# Designing a minibinder for a ribosomal subunit interface protein

The target is the ribosomal subunit interface protein from the Parcubacteria group.

Target sequence: MRVLIKTTNFSLTPALENLIQEKLVLPVEKLIAKIDEKTNIIFDIELAKTSQRHQKGRIWRAEAQLSLPGRKTPLRAEAVAESLRIAVDETKKEILREIKKYRHKN

Starting binder sequence: SDEEDAELEEYLRRERPAFARYYEEYRQGVDAAAASGSASPEQLETGRAILEDMLGWMADLPKTPDELREELR

Backbone model:
């Protein structure tokens, strides 16, 4: 699986990248391991700090997109939250649910 | 299996101490930016918020093969 991580309005340090790898990437990789052995799977992660005052403290956004065989569009999950950790954890929960649905249909 | 447990133990042995080093390096970078005046108040607030999140994540990291399996399910 090829993993791409982009951040907006803050820096992706090695420390933060390693936490994202364990908390978000590794669970996804585990669920798709058999598929990944035979195909090029792309996992796109975008993390952002926003300045939208209308969110009232929910200024962190995480988005995950997983390109899988047999689909025209990637599986997609996102969350906006008061902290990056919460946004990532909620995005993880959503993308894992979408992968499980995909596995049951294919 | 014994082989899978050995792989998970090796991963945990490598990665758990590494997270403490990664956190400390990031903290030092934020402190250096504050001391040099090279970062805005907003940038420093962002950096310190991320440091707080990293502590929370590190506290929740699995420490045994069974915990890691549960995290990955």
């Amino acid at each position: 699986m090829r993993v791409l991580i982009k951040t907006t309005n803050f820096s992706l340090t090695p420390a933060l990248e390693n936490l994202i790898q364990e908390k978000l990437v590794l669970p996804v990789e585990k669920l798709i391991a058999k598929i990944d052995e035979k195909t090029n799977i792309i996992f796109d992660i975008e993390l952002a700090k926003t300045s939208q005052r209308h969110q009232k403290g929910r200024i962190w956004r995480a988005e995950a997109q997983l390109s899988l065989p047999g689909r025209k569009t990637p599986l997609r999950a996102e969350a906006v939250a008061e902290s990056l950790r919460i946004a990532v954890d909620e995005t993880k929960k959503e993308i894992l649910r979408e992968i499980k649905k995909y596995r049951h249909k294919n | 299996s014994d082989e899978e447990d050995a792989e998970l133990e090796e991963y945990l042995r490598r990665e758990r101490p590494a997270f403490a080093r990664y956190y400390e390096e990031y903290r030092q970078g934020v402190d250096a930016a504050a001391a040099s005046g090279s970062a805005s108040p907003e940038q420093l607030e962002t950096g310190r918020a991320i440091l707080e999140d990293m502590l929370g994540w590190m506290a929740d990291l699995p420490k045994t093969p069974d915990e890691l399996r549960e995290e990955l399910r």

All structures and effects on binding described here are computed predictions, not laboratory measurements.

## Trial 1: Ile50Asn/Arg73Trp

With Ile50Asn/Arg73Trp, predicted affinity decreases sharply. Ile50, on the binder's second helix, starts out nestled against target Phe10, Leu16 and Trp60, while the terminal Arg73 only grazes target Lys100. The variant cannot be placed reliably on the target. A polar asparagine in that hydrophobic patch is the likely cause, though the two substitutions are not tested separately.

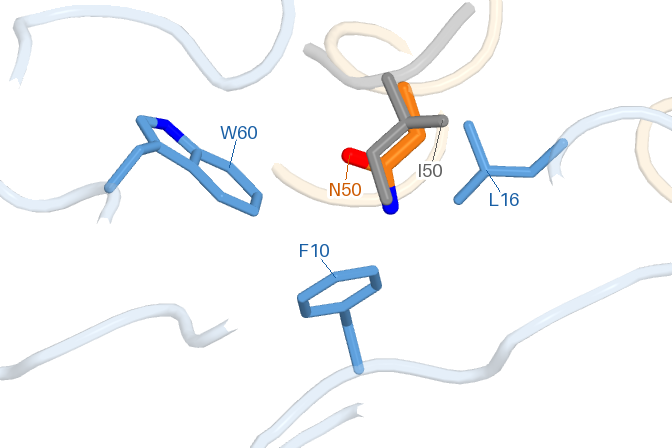
Ile50Asn overlaid on the earlier pose, with the old side chain gray, the new one orange and target Phe10, Leu16 and Trp60 blue. Throughout, dashed lines are the polar contacts of just the one model drawn; the text goes by what most predictions agree on, which may be fewer bonds.

## Trial 2: Glu71Val

Glu71Val is predicted to impair binding. Near the end of the second helix, Glu71 forms salt bridges with target Lys23 and Lys92. Valine, short and uncharged, can make neither and merely brushes target Pro27, which suggests that this spot calls for an acid.

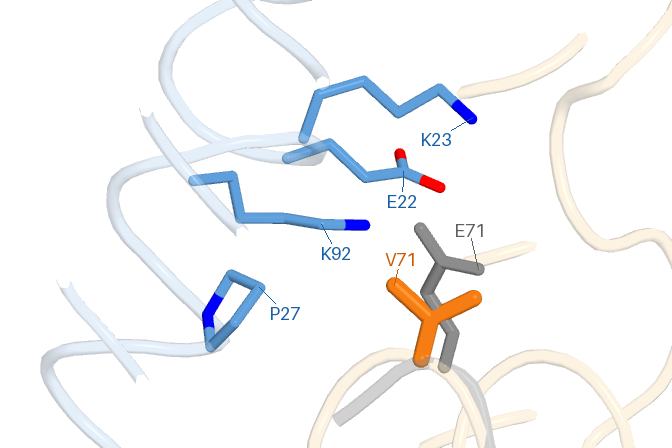
Glu71Val with target Glu22, Lys23, Pro27 and Lys92.

## Trial 3: Trp57Asp

Computed binding goes down steeply with Trp57Asp. From the middle of the second helix, Trp57 rests against target Leu16, Leu19, Lys23, Leu84, Arg85 and Val88 and hydrogen-bonds to Asp89. Aspartate offers neither the broad ring nor its hydrogen-bond donor, which probably explains why no dependable binding arrangement emerges.

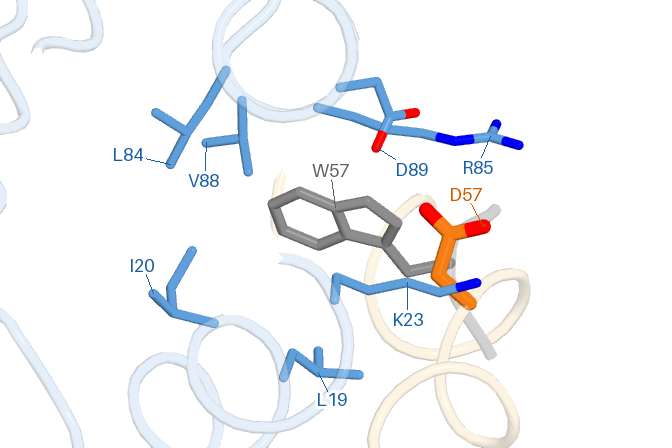
Trp57Asp overlaid on the earlier pose, among target Leu19, Lys23, Arg85, Val88 and Asp89.

## Trial 4: Tyr22Trp/Lys63Arg

Tyr22Trp/Lys63Arg is predicted to be advantageous and becomes the current lead. On the binder's first helix, Tyr22 touches target Ala15 and Asn18; tryptophan keeps both and extends to Leu19 and Glu22. Binder Phe19 also gains contact with target Lys23, while binder Met54 loses target Ala15. Position 63 has no consistent partner before or after, so the larger ring is the more plausible contributor, although it is never tested alone.

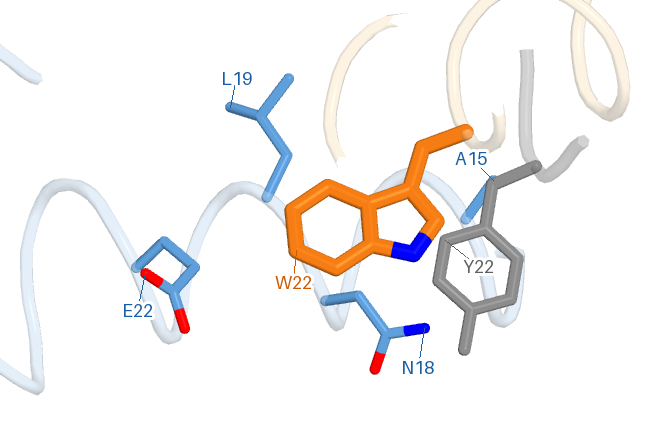
Tyr22Trp with target Ala15, Asn18, Leu19 and Glu22.

## Trial 5: Glu71Leu

Glu71Leu is predicted to be very damaging. In the current lead, Glu71 pairs with target Lys23, whereas leucine only skims target Lys92. A larger hydrophobic side chain than valine apparently still cannot replace the charge.

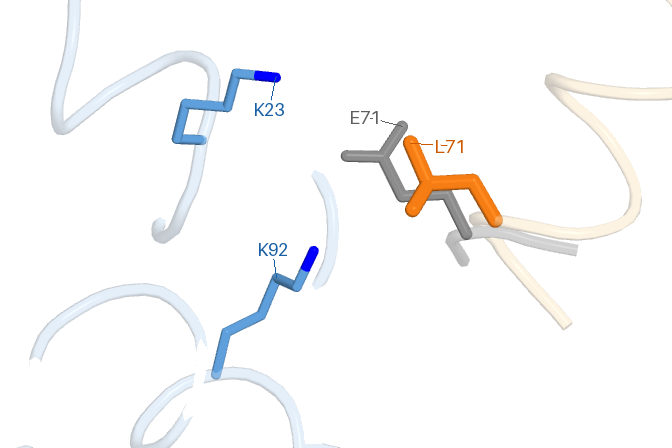
Glu71Leu with target Lys23 and Lys92.

## Trial 6: Asp60Glu/Thr64Asp

Predicted affinity decreases with Asp60Glu/Thr64Asp, both on the second helix. Glu60 preserves the salt bridge to target Arg85, but the longer side chain lies near target Asp89, where like charges may repel. Position 64 makes no lasting contact as either residue. Elsewhere, the losses include binder Tyr11's hydrogen bond to target Glu22 and binder Glu71's salt bridge to target Lys23.

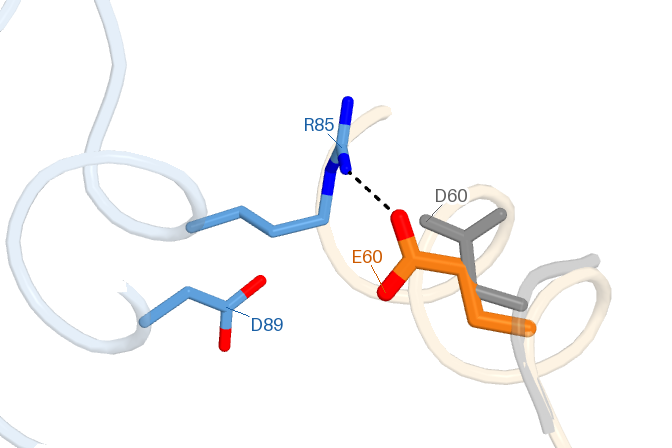
Asp60Glu with target Arg85 and Asp89.

## Trial 7: Trp57Glu

Trp57Glu is predicted to impair binding severely. The tryptophan covers target Leu19, Lys23, Arg85, Val88 and Asp89 in the current lead, and with glutamate the binder's placement becomes uncertain. As with aspartate, an acid seems a poor match for a partly hydrophobic site that already holds a negative charge.

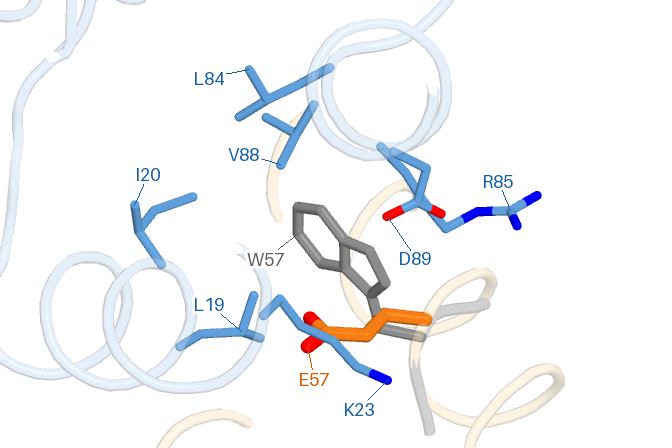
Trp57Glu overlaid on the earlier pose, among target Leu19, Lys23, Arg85, Val88 and Asp89.

## Trial 8: Tyr11Trp

Computed binding goes up with Tyr11Trp, and the substitution joins the current lead. On the first helix, Tyr11 hydrogen-bonds to target Glu22 and leans on Leu26. Tryptophan does both and also reaches target Pro27 and Lys30, so the benefit may come from covering more surface while retaining a donor. Nearby, binder Arg14 gains a salt bridge to target Glu22, and binder Glu15 comes up against the same residue.

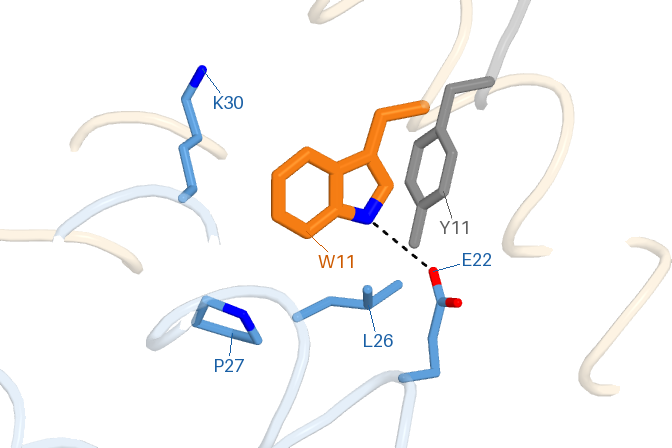
Tyr11Trp with target Glu22, Leu26, Pro27 and Lys30.

## Trial 9: Asp60Glu

With Asp60Glu alone, predicted affinity decreases greatly. The salt bridge to target Arg85 again survives, and the acid again approaches target Asp89. Binder Trp11 loses touch with target Lys30, and binder Leu72 loses a backbone hydrogen bond to target Lys100. In this setting, the extra length seems to add repulsion without finding a new partner.

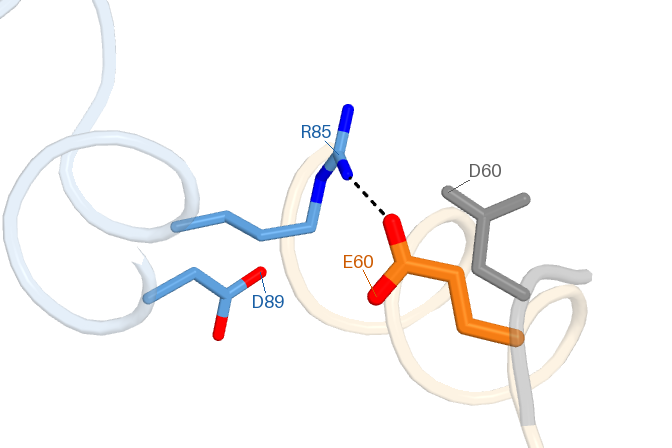
Asp60Glu beside target Arg85 and Asp89.

## Trial 10: Glu71Leu

Tried on the current lead with Trp11 in place, Glu71Leu sends computed binding far down. Salt bridges to target Lys23 and Lys92 vanish, and leucine finds no stable contact. Binder Trp11 and Arg14 also lose their polar links to target Glu22, hinting that Glu71 helps seat the whole binder.

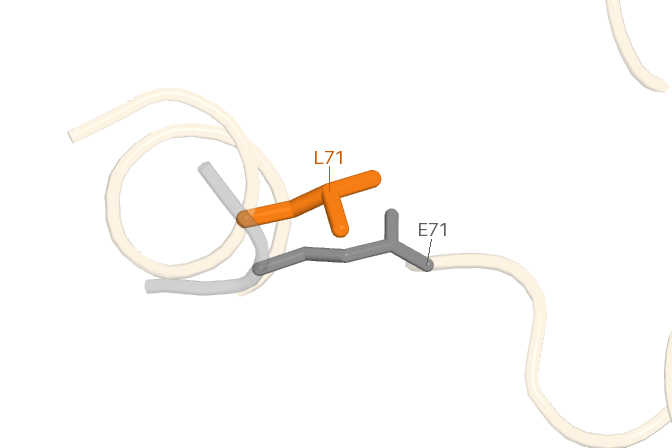
Glu71Leu with the old binder overlaid on the new pose and no target residue near enough to draw.

## Trial 11: Arg16Gln/Pro41Ala/Glu71Leu

Arg16Gln/Pro41Ala/Glu71Leu is predicted to be highly damaging. Binder positions 16 and 41 have no consistent target contact before or after. Leu71 gives up both lysine salt bridges for a glancing touch on target Lys92. That could account for the result, given trial 10, but it does not show that the other two substitutions are harmless.

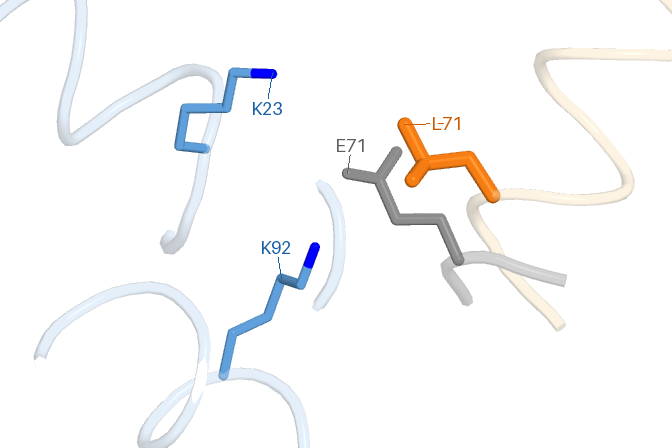
Glu71Leu beside target Lys23 and Lys92.

## Trial 12: Arg16Gln

On its own, Arg16Gln is predicted to impair binding strongly. This first-helix arginine pairs with target Glu22 in the starting design, but it has no regular partner in the current lead, and glutamine finds none. Elsewhere, binder Glu45 gains a salt bridge to target Arg58, and binder Leu72 loses its backbone hydrogen bond to target Lys100. The contacts do not explain so large a drop.

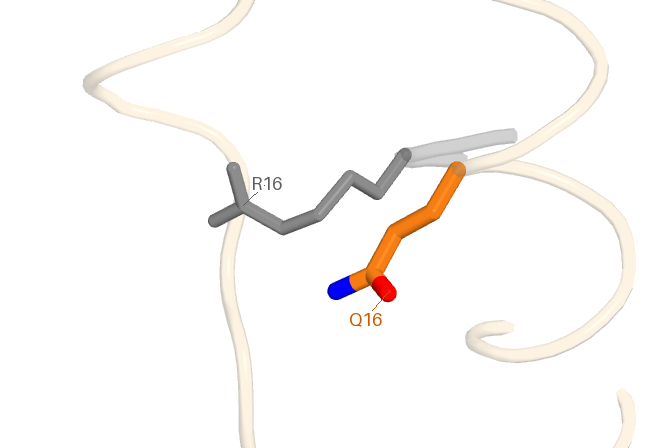
Arg16Gln, with no target residue close enough to show.

## Trial 13: Pro65Tyr

Predicted affinity decreases with Pro65Tyr. Neither residue holds a contact with the target, yet binder Trp11 loses its grip on target Glu22, Leu26 and Lys30. Like charges also draw together: binder Asp60 with target Asp89, and binder Arg63 with target Arg85. Proline constrains the backbone, so replacing it may reshape the second helix and shift the fit.

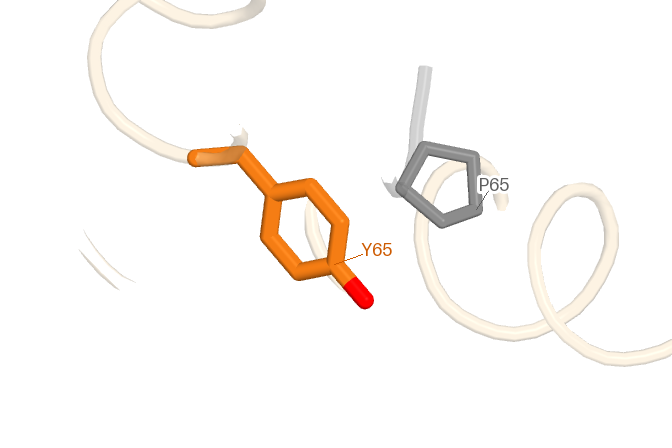
Pro65Tyr with the old binder overlaid on the new pose and no target residue within drawing range.

## Trial 14: Glu15Ala/Asp60Glu/Thr64Asp

Glu15Ala/Asp60Glu/Thr64Asp is predicted to improve binding, and all three substitutions enter the current lead. Ala15 removes a first-helix acid that sat against target Glu22. Glu60 remains near target Asp89 but now bridges to both Lys23 and Arg85. Asp64 also pairs with target Lys23, where threonine had no steady partner.

The same changes at 60 and 64 fare worse in trial 6, where the binder has Tyr11 and Glu15. Relieving repulsion at position 15 may let the binder settle so that both acids reach the lysine, but no variant isolates that effect.

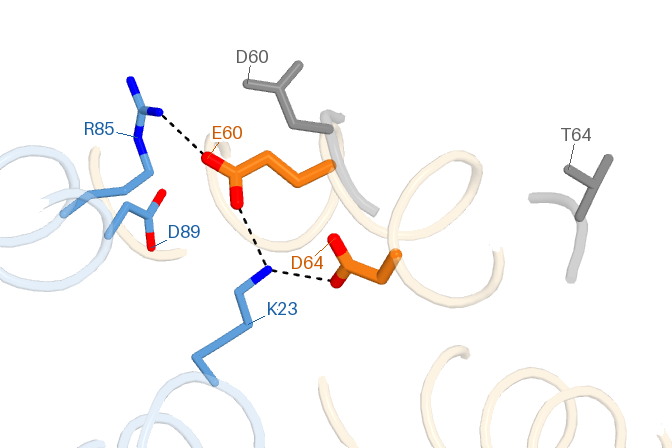
Asp60Glu/Thr64Asp with target Lys23, Arg85 and Asp89.

## Trial 15: Glu60Tyr

Computed binding goes down markedly with Glu60Tyr. Tyrosine lies against target Arg85 but forfeits the salt bridges to it and to Lys23. Those two charge pairs appear to be worth more than any relief from repulsion by target Asp89.

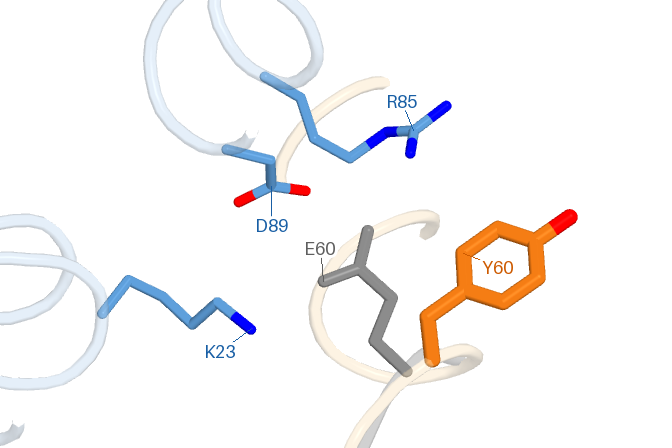
Glu60Tyr with target Lys23, Arg85 and Asp89.

## Trial 16: Asp53Ala/Glu70Asn/Arg73Met

Asp53Ala/Glu70Asn/Arg73Met is predicted to be severely damaging. On the second helix, Ala53 still touches target Leu84 and Arg85 but cannot make aspartate's hydrogen bond to the Leu84 backbone. Asn70 drops a faint contact with target Lys100, while Met73 gains a backbone hydrogen bond to it. Binder Glu60 also loses its bridge to target Lys23. The missing hydrogen bond at 53 is a reasonable suspect, though the three effects cannot be separated.

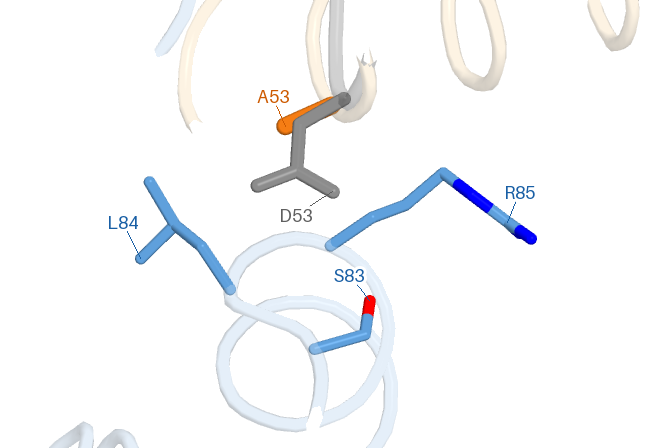
Asp53Ala with target Ser83, Leu84 and Arg85.

## The final design

The best design comes from trial 14. It carries Tyr11Trp/Glu15Ala/Tyr22Trp/Asp60Glu/Lys63Arg/Thr64Asp and is predicted to bind far better than the start, with a confidently modelled interface.

Final binder sequence: SDEEDAELEEWLRRARPAFARWYEEYRQGVDAAAASGSASPEQLETGRAILEDMLGWMAELPRDPDELREELR

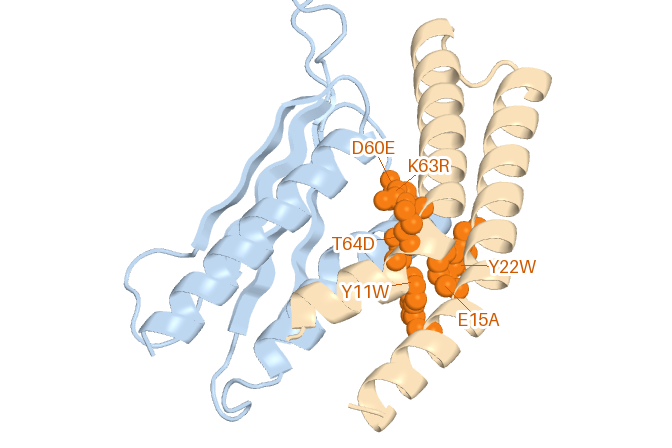
The final complex, with the target pale blue, the binder pale orange and side chains that differ from the start as orange spheres.

## What this target wants from a binder

The predictions favor large aromatic and hydrophobic side chains along the target helix running from Ala15 to Leu31. Binder Trp57 sits between that helix and target Arg85, Val88 and Asp89, while binder Ile50 covers target Phe10, Leu16 and Trp60. Tryptophans at binder positions 11 and 22 reach more of the helix than tyrosines do, alongside the binder's Phe19 and Met54.

Around this core, the predictions favor acids at binder positions 60, 64 and 71, facing target Lys23, Arg85 and Lys92. Glutamate at 60 comes out ahead of aspartate only together with Ala15 and Asp64, where it also reaches the target's Lys23. The best design retains Asp53 as well, with its hydrogen bond to the target backbone.

The predictions argue against acids at binder position 57, hydrophobic replacements at 71, tyrosine at 60 and probably a polar residue at 50. Acids near target Glu22 or Asp89 look risky without enough positive partners to offset them. Binder Arg16 and Pro65 also appear worth keeping, since replacing them lowers predicted affinity even though neither steadily touches the target in the later designs.